Target, the VapC9 PIN-like domain-containing protein of Candidatus Micrarchaeota: MLEAVLDTNFLMLAHQFHVDIFGELRELLGGYKAVTCEGVIRELQRLSLEKGDDSAAARYALKMLKMREVEVKSNAGEVDEWILEYCAKKGAVACTVDKELVEKLKKEGVRVVVLRGKSRLQLA

Starting binder, a 65-residue minibinder: QLSDDELDKLLGLDPRDNPLSDEGLEEMIRDYDATDKSEFSGEAAYIIERFRAELERRRAARAAA

Predicted structure:
């Protein structure tokens, strides 16, 4: 089954702009399974403990990941490097808004989903 | 103190339902300990202490196996 890998800021921005990530991914990809890694969970949990508006978005992201039963993979090293290697090896789609990571993923032939116009997901 | 019900409503911060491995919890605790506490909400210290307790529970369970 095709996998879609979710990064931290992708999840948080979707909340901030009221985007239905999982519905939009189904429209773009059809059948897929959402996954993430421990590094993303740790970043979201750290943000959820901090003061400010990011904590609310992080708590929403954590709730959404749990409610949708998104699989959490172990990762070695940094999140960005894991995402690059995992997606390249598995043929997974990457969901990120980090422009540097998007460019690296495209160079490896990985399909990337980005947030476009604060309201929609789109293949980059 | 936060009730268990309040923590359930926070989802993903309940240490017994936390998807992080032992190493992940340890890293989170280290990051908290190394950071200026003024950056964190008033609930953070309580939640981190629950993460420490969960690590102890996991270690005790392995030692008893």
């Amino acid at each position: 089954m095709l996998e879609a890998v979710l990064d931290t800021n992708f999840l948080m921005l979707a909340h901030q702009f009221h985007v239905d990530i999982f519905g939009e991914l189904r429209e773009l990809l059809g059948g897929y399974k959402a996954v993430t890694c421990e590094g993303v969970i740790r970043e979201l949990q750290r943000l959820s403990l901090e003061k400010g508006d990011d904590s609310a978005a992080a708590r929403y992201a954590l709730k959404m990941l749990k409610m949708r039963e998104v699989e959490v993979k172990s990762n070695a090293g940094e999140v960005d490097e894991w995402i690059l290697e995992y997606c390249a090896k598995k043929g997974a789609v990457a969901c990120t808004v980090d422009k540097e990571l998007v460019e690296k993923l495209k160079k490896e032939g990985v399909r990337v989903v980005v947030l476009r116009g604060k309201s929609r997901l789109q293949l980059a | 103190q936060l009730s268990d019900d309040e923590l359930d409503k926070l989802l993903g911060l309940d240490p017994r339902d936390n998807p992080l491995s032992d190493e992940g919890l340890e890293e989170m605790i280290r990051d908290y300990d190394a950071t200026d506490k003024s950056e964190f909400s008033g609930e953070a210290a309580y939640i981190i202490e629950r993460f420490r307790a969960e690590l102890e529970r996991r270690r005790a369970a392995r030692a008893a196996a």

The target site was largely helical, comprising E38, I41, R42, Q45, R46, S48, L49, S55, R59, L62, K63, L65 and K66, together with E50 and K51 in a loop and V72 in a strand. All structures and effects of sequence changes were computed, and none was measured. Each design was compared with the baseline, the best binder up to that point. The starting binder could not be placed reliably on the target.

## Design 1: E39R

The complex with the binder bearing E39R was predicted to be tighter than with the starting sequence. The new loop arginine formed a salt bridge with target E50 and a backbone hydrogen bond with target K51. Pairing with E50 probably outweighed the like charge of nearby target R46. This design became the baseline.

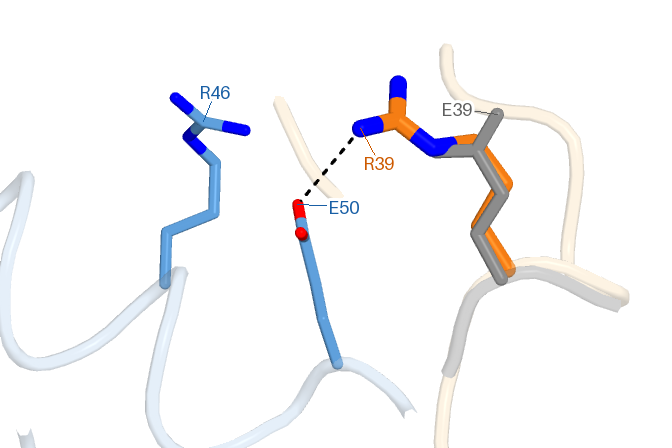
E39R beside target R46 and E50, with the old side chain in gray, the new one in orange and target residues in blue. These views use one predicted model apiece and draw its polar contacts as dashes; only those that persist from model to model count as bonds in the text.

## Design 2: L11S

Computed against the baseline, L11S was neutral for binding. The loop leucine had only grazed target S48, R59 and L62, and serine similarly grazed R59, L62 and K63, so there was apparently little to lose. Binder M28 stopped packing on target R46. The baseline was retained.

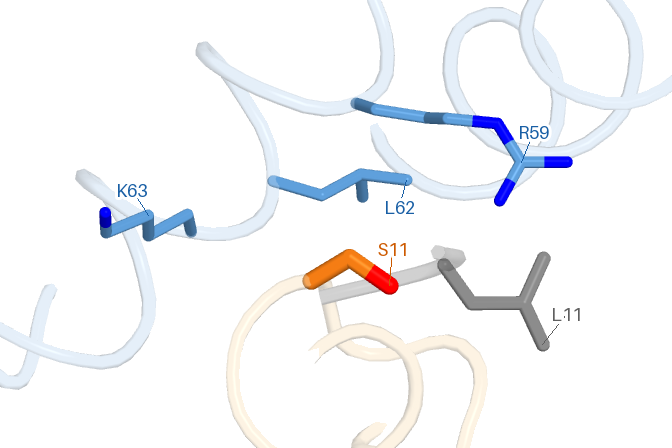
L11S near target R59, L62 and K63, with the old binder laid onto the new pose.

## Design 3: P19M

With P19M, the complex was expected to form less readily. The loop proline had packed on target I41, whereas the methionine variant had no reliable placement and so no contacts to explain the decline. It was discarded.

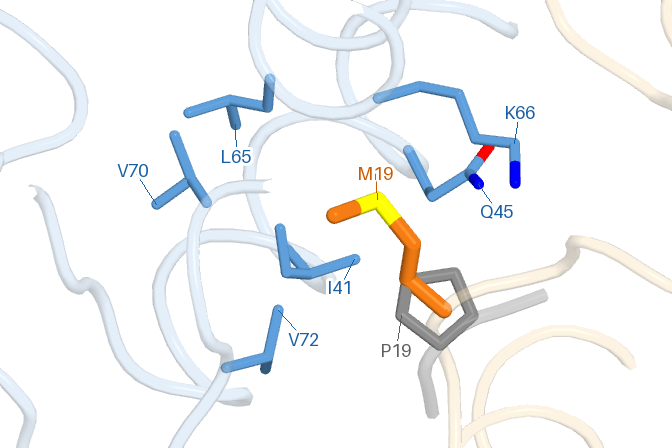
P19M with target I41, Q45, L65, K66, V70 and V72.

## Design 4: S21P

The binder bearing S21P gave a looser predicted complex than the baseline. The loop serine had hydrogen-bonded to target E38 through both backbone and side chain. Proline has neither an amide hydrogen nor a hydroxyl, which may explain why the pose became uncertain. Serine was kept.

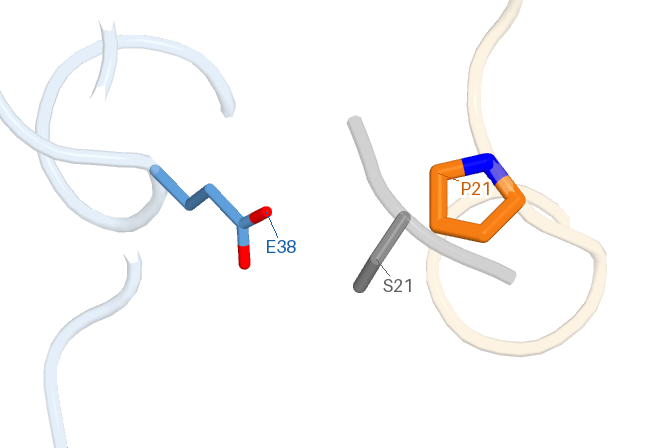
S21P beside target E38.

## Design 5: G12A, L20Y, S21A

Together, G12A, L20Y and S21A were strongly negative for computed binding, and no dependable pose remained. Of these loop residues, G12 had made no steady contact, L20 had packed on target E38, I41 and R42, and S21 had bonded to E38. Disturbed packing or the missing hydroxyl could each have contributed. All three replacements were dropped.

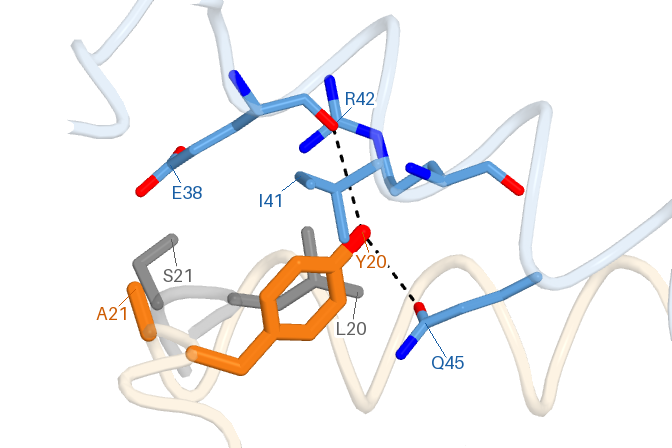
L20Y and S21A with target E38, I41, R42 and Q45.

## Design 6: K9A, S41Q

With K9A and S41Q, the complex was predicted to form more readily. In the binder's first helix, K9 had lacked a steady partner, while alanine packed on target L62 and K63. Loop residue Q41 kept serine's backbone bond with target L49, reached the backbone of target S48 and E50, and packed on target K51. Less positive charge near a basic surface and a longer polar side chain were both plausible benefits. The pair entered the baseline.

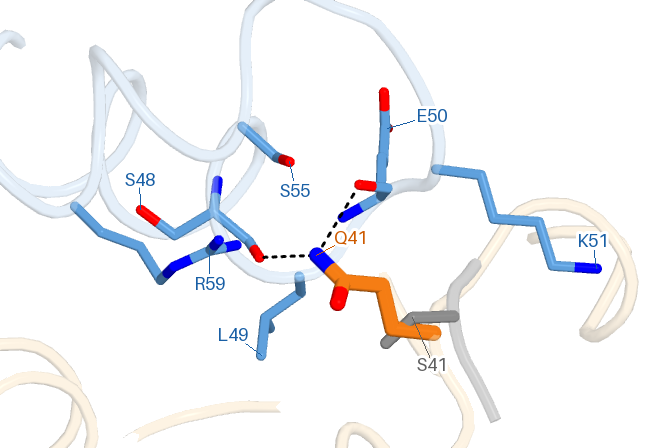
S41Q with target S48, L49, E50, K51, S55 and R59.

## Design 7: L20Y

The modelled complex with L20Y alone was far looser than with the baseline. Leucine had rested on target E38, I41 and R42, and the tyrosine variant could not be positioned with confidence. The larger ring probably did not fit there, which could also account for design 5. Leucine was kept.

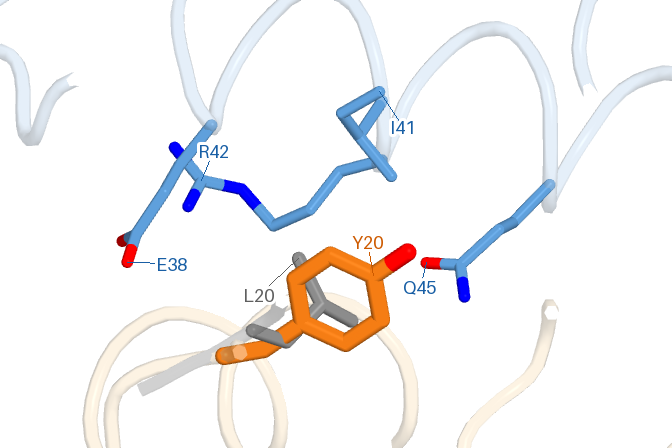
L20Y against target E38, I41 and R42.

## Design 8: P19M, R39E

The combination of P19M and R39E was negative for computed binding. Methionine added target L65 to proline's contacts with target I41 and V72, and binder T35 gained a hydrogen bond to target R46. Binder E39 kept the backbone bond with target K51 but brought a like charge close to target E50. That repulsion was consistent with design 1, although P19M may have shared the cost. Neither replacement was adopted.

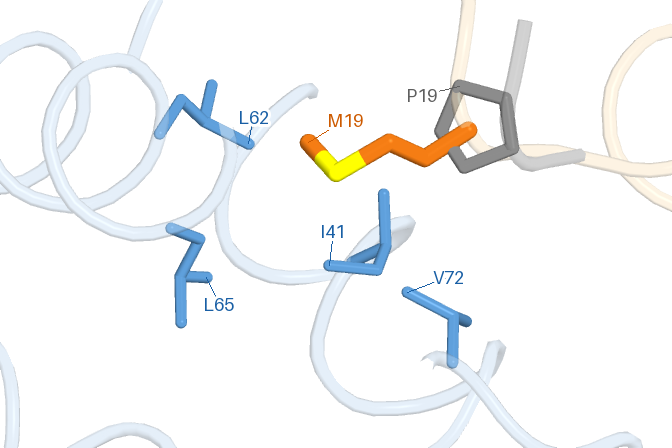
P19M with target I41, L62, L65 and V72.

## Design 9: L10F, L11S, P19M

With L10F, L11S and P19M, the complex was expected to form more readily. At position 10, in the first helix, contacts with target Q45 and S48 gave way to packing on target R59. S11 gained a backbone hydrogen bond to target K66, and M19 packed on target I41 and L65 instead of I41 and V72. Binder D8 formed a salt bridge with target K63, and binder L13 packed on target S48 and L62.

The segment appeared to have resettled as a whole. Neither L11S nor P19M had helped alone on an earlier baseline, but F10 was not tested separately. All three were carried forward.

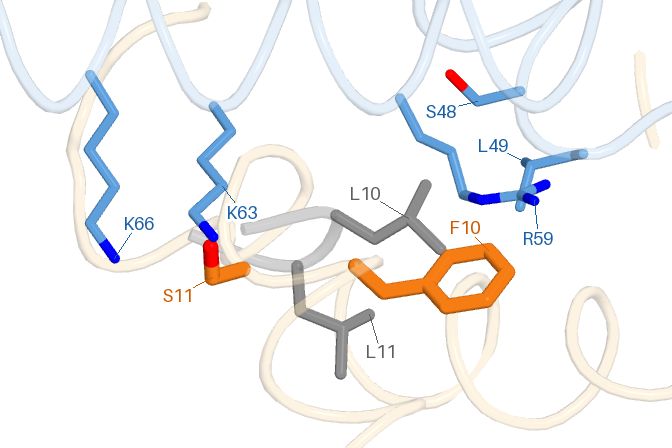
L10F and L11S with target S48, L49, R59, K63 and K66, the old binder laid onto the new pose.

## Design 10: L20P, I47L

The binder bearing L20P and I47L gave a much looser predicted complex, with no trustworthy pose. L20 had packed on target E38, I41 and R42, and I47, in the third helix, on target L49. Proline's short, rigid ring was a likely liability, but a cost from I47L could not be excluded. Both were rejected.

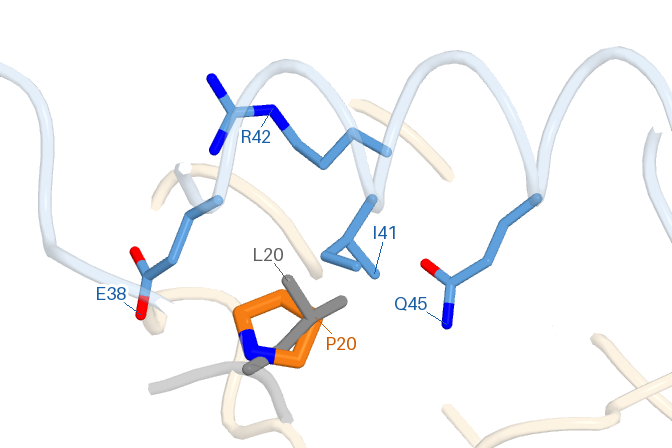
L20P with target E38, I41, R42 and Q45.

## Design 11: E43I

E43I was positive for computed binding. Neither residue at this third-helix position touched the target steadily, so the effect was presumably indirect. Binder Q41 gained a hydrogen bond to target S55, while binder E27 lost its salt bridge with target R42 and binder I48 its packing on target L49. These shifts did not clearly explain the gain. The replacement joined the baseline.

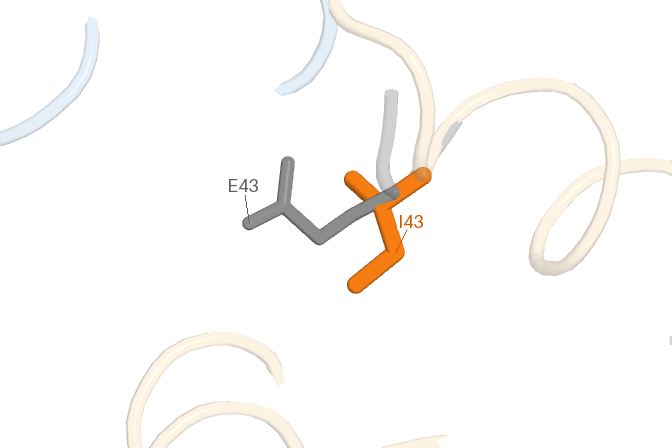
E43I, with no target residue close enough to be drawn.

## Design 12: F51M

With F51M, the complex was predicted to form about as readily as before. The third-helix phenylalanine had packed on target Q45, which methionine only brushed, suggesting that this contact mattered little. The baseline was unchanged.

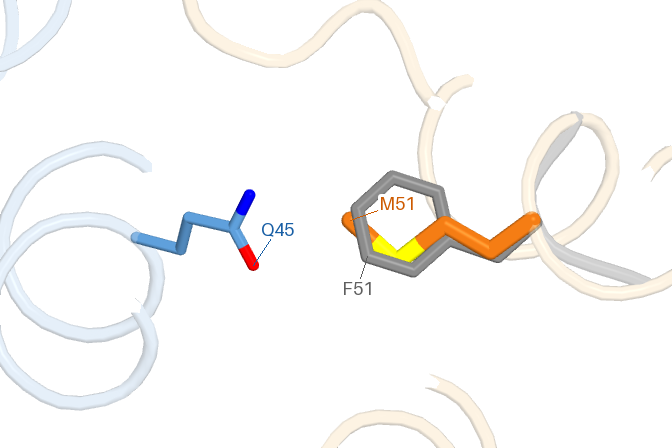
F51M near target Q45.

## Design 13: L13V

The complex with the binder bearing L13V was modelled as far looser. The loop leucine had spanned target Q45, S48, L49 and L62, but valine reached only Q45, and binder F51 lost its packing there. Valine was probably too short to cover this partly hydrophobic patch. Leucine was retained.

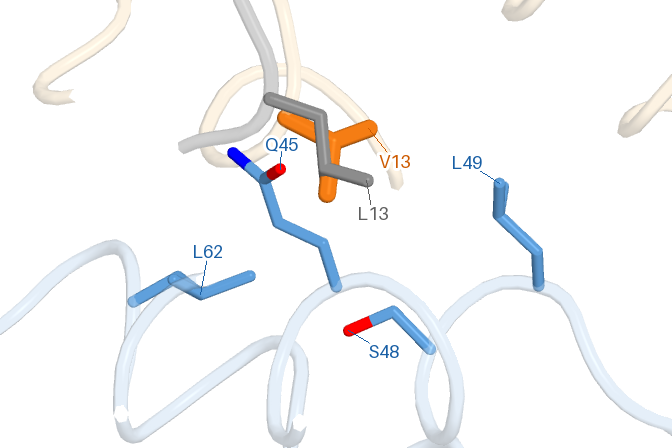
L13V with target Q45, S48, L49 and L62.

## Design 14: P15A

Relative to the baseline, P15A improved computed binding. Neither side chain made steady target contact, but removing proline may have let the loop settle differently. Binder D17 gained a backbone hydrogen bond to target K66, binder N18 bonded to target Q45, and binder M19 packed on target L62. Binder F10 and F51 lost packing on target L49 and Q45, respectively. This design became the baseline.

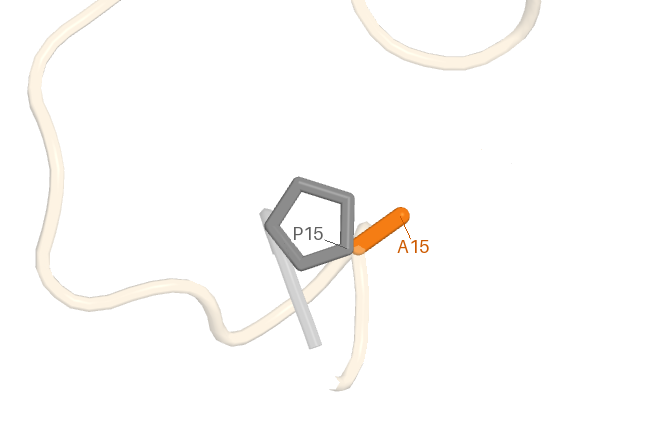
P15A, with no target residue near enough to be shown.

## Design 15: S21P, D31F, Q41K

With S21P, D31F and Q41K, the complex was expected to form far less readily, and its pose was unresolved. S21 had bonded to target E38, second-helix D31 had formed a salt bridge with target R46, and Q41 had engaged target S48 through K51 and S55. S21P had already been unfavorable alone, so the effects of the other two remained unknown. None was kept.

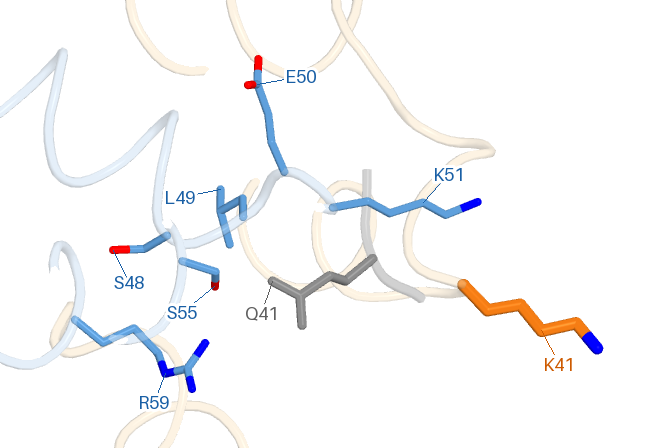
Q41K with target S48, L49, E50, K51, S55 and R59, the variant laid onto the earlier design's pose.

## Design 16: N18D

The binder bearing N18D gave a much looser predicted complex. The loop asparagine's hydrogen bond to target Q45 was exchanged for a salt bridge with target K66. Binder D8 lost its bonds to target K63, and binder S11 its backbone bond to K66. The new charge may have drawn the loop out of its favorable arrangement. Asparagine was retained.

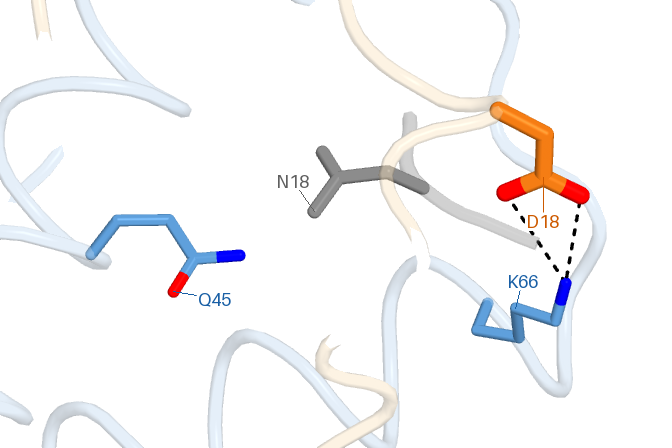
N18D with target Q45 and K66.

## Design 17: Q41T

Q41T left computed binding essentially unchanged. Threonine kept the backbone bond with target L49 and the packing on target K51, but lacked glutamine's bonds to target S48, E50 and S55. Binder D8 also lost its backbone bond to target K63. Glutamine's extra reach therefore seemed dispensable in this setting. The baseline was kept.

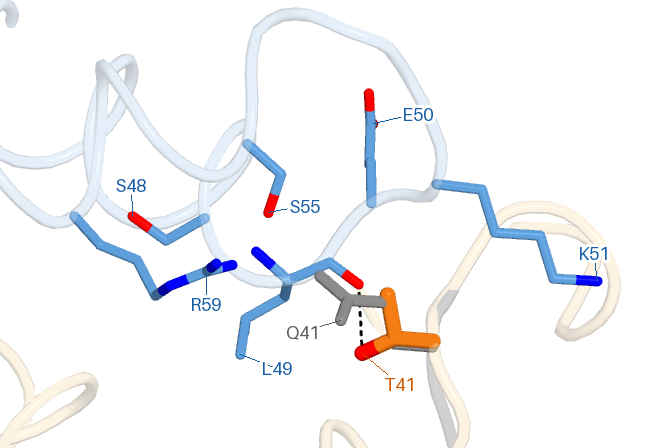
Q41T with target S48, L49, E50, K51, S55 and R59.

## Final design and target preferences

Design 14 was the best overall, carrying K9A, L10F, L11S, P15A, P19M, E39R, S41Q and E43I. It had a confident pose and far better predicted binding than the starting binder.

Final sequence: QLSDDELDAFSGLDARDNMLSDEGLEEMIRDYDATDKSRFQGIAAYIIERFRAELERRRAARAAA

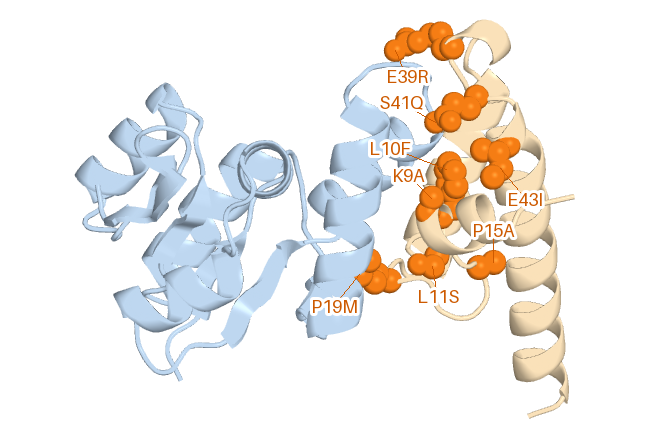
The final complex, with the target in pale blue, the binder in pale orange and side chains that differ from the start as orange spheres.

The predictions favored leucine at binder position 13, across target Q45, S48, L49 and L62, and at position 20, against target E38, I41, R42 and Q45. They also favored a neutral amide at 18 for target Q45, a hydrogen-bond donor such as serine at 21 for target E38, and arginine at 39 near target E50. Position 41 accepted glutamine or threonine, both pairing with the backbone of target L49.

Binder D8, D17 and D31 supplied acidic partners for target K63, K66 and R46, and binder F40, A44, I47 and I48 packed around target L49, although these roles were not tested individually. Away from direct contact, alanine at 15 and isoleucine at 43 were preferred, while methionine at 19 appeared in an improved design only alongside F10 and S11. The predictions argued against shortening L13, putting tyrosine at 20 or proline at 21, and placing an acid at 39 or 18, even where, as at 18, it formed a new salt bridge.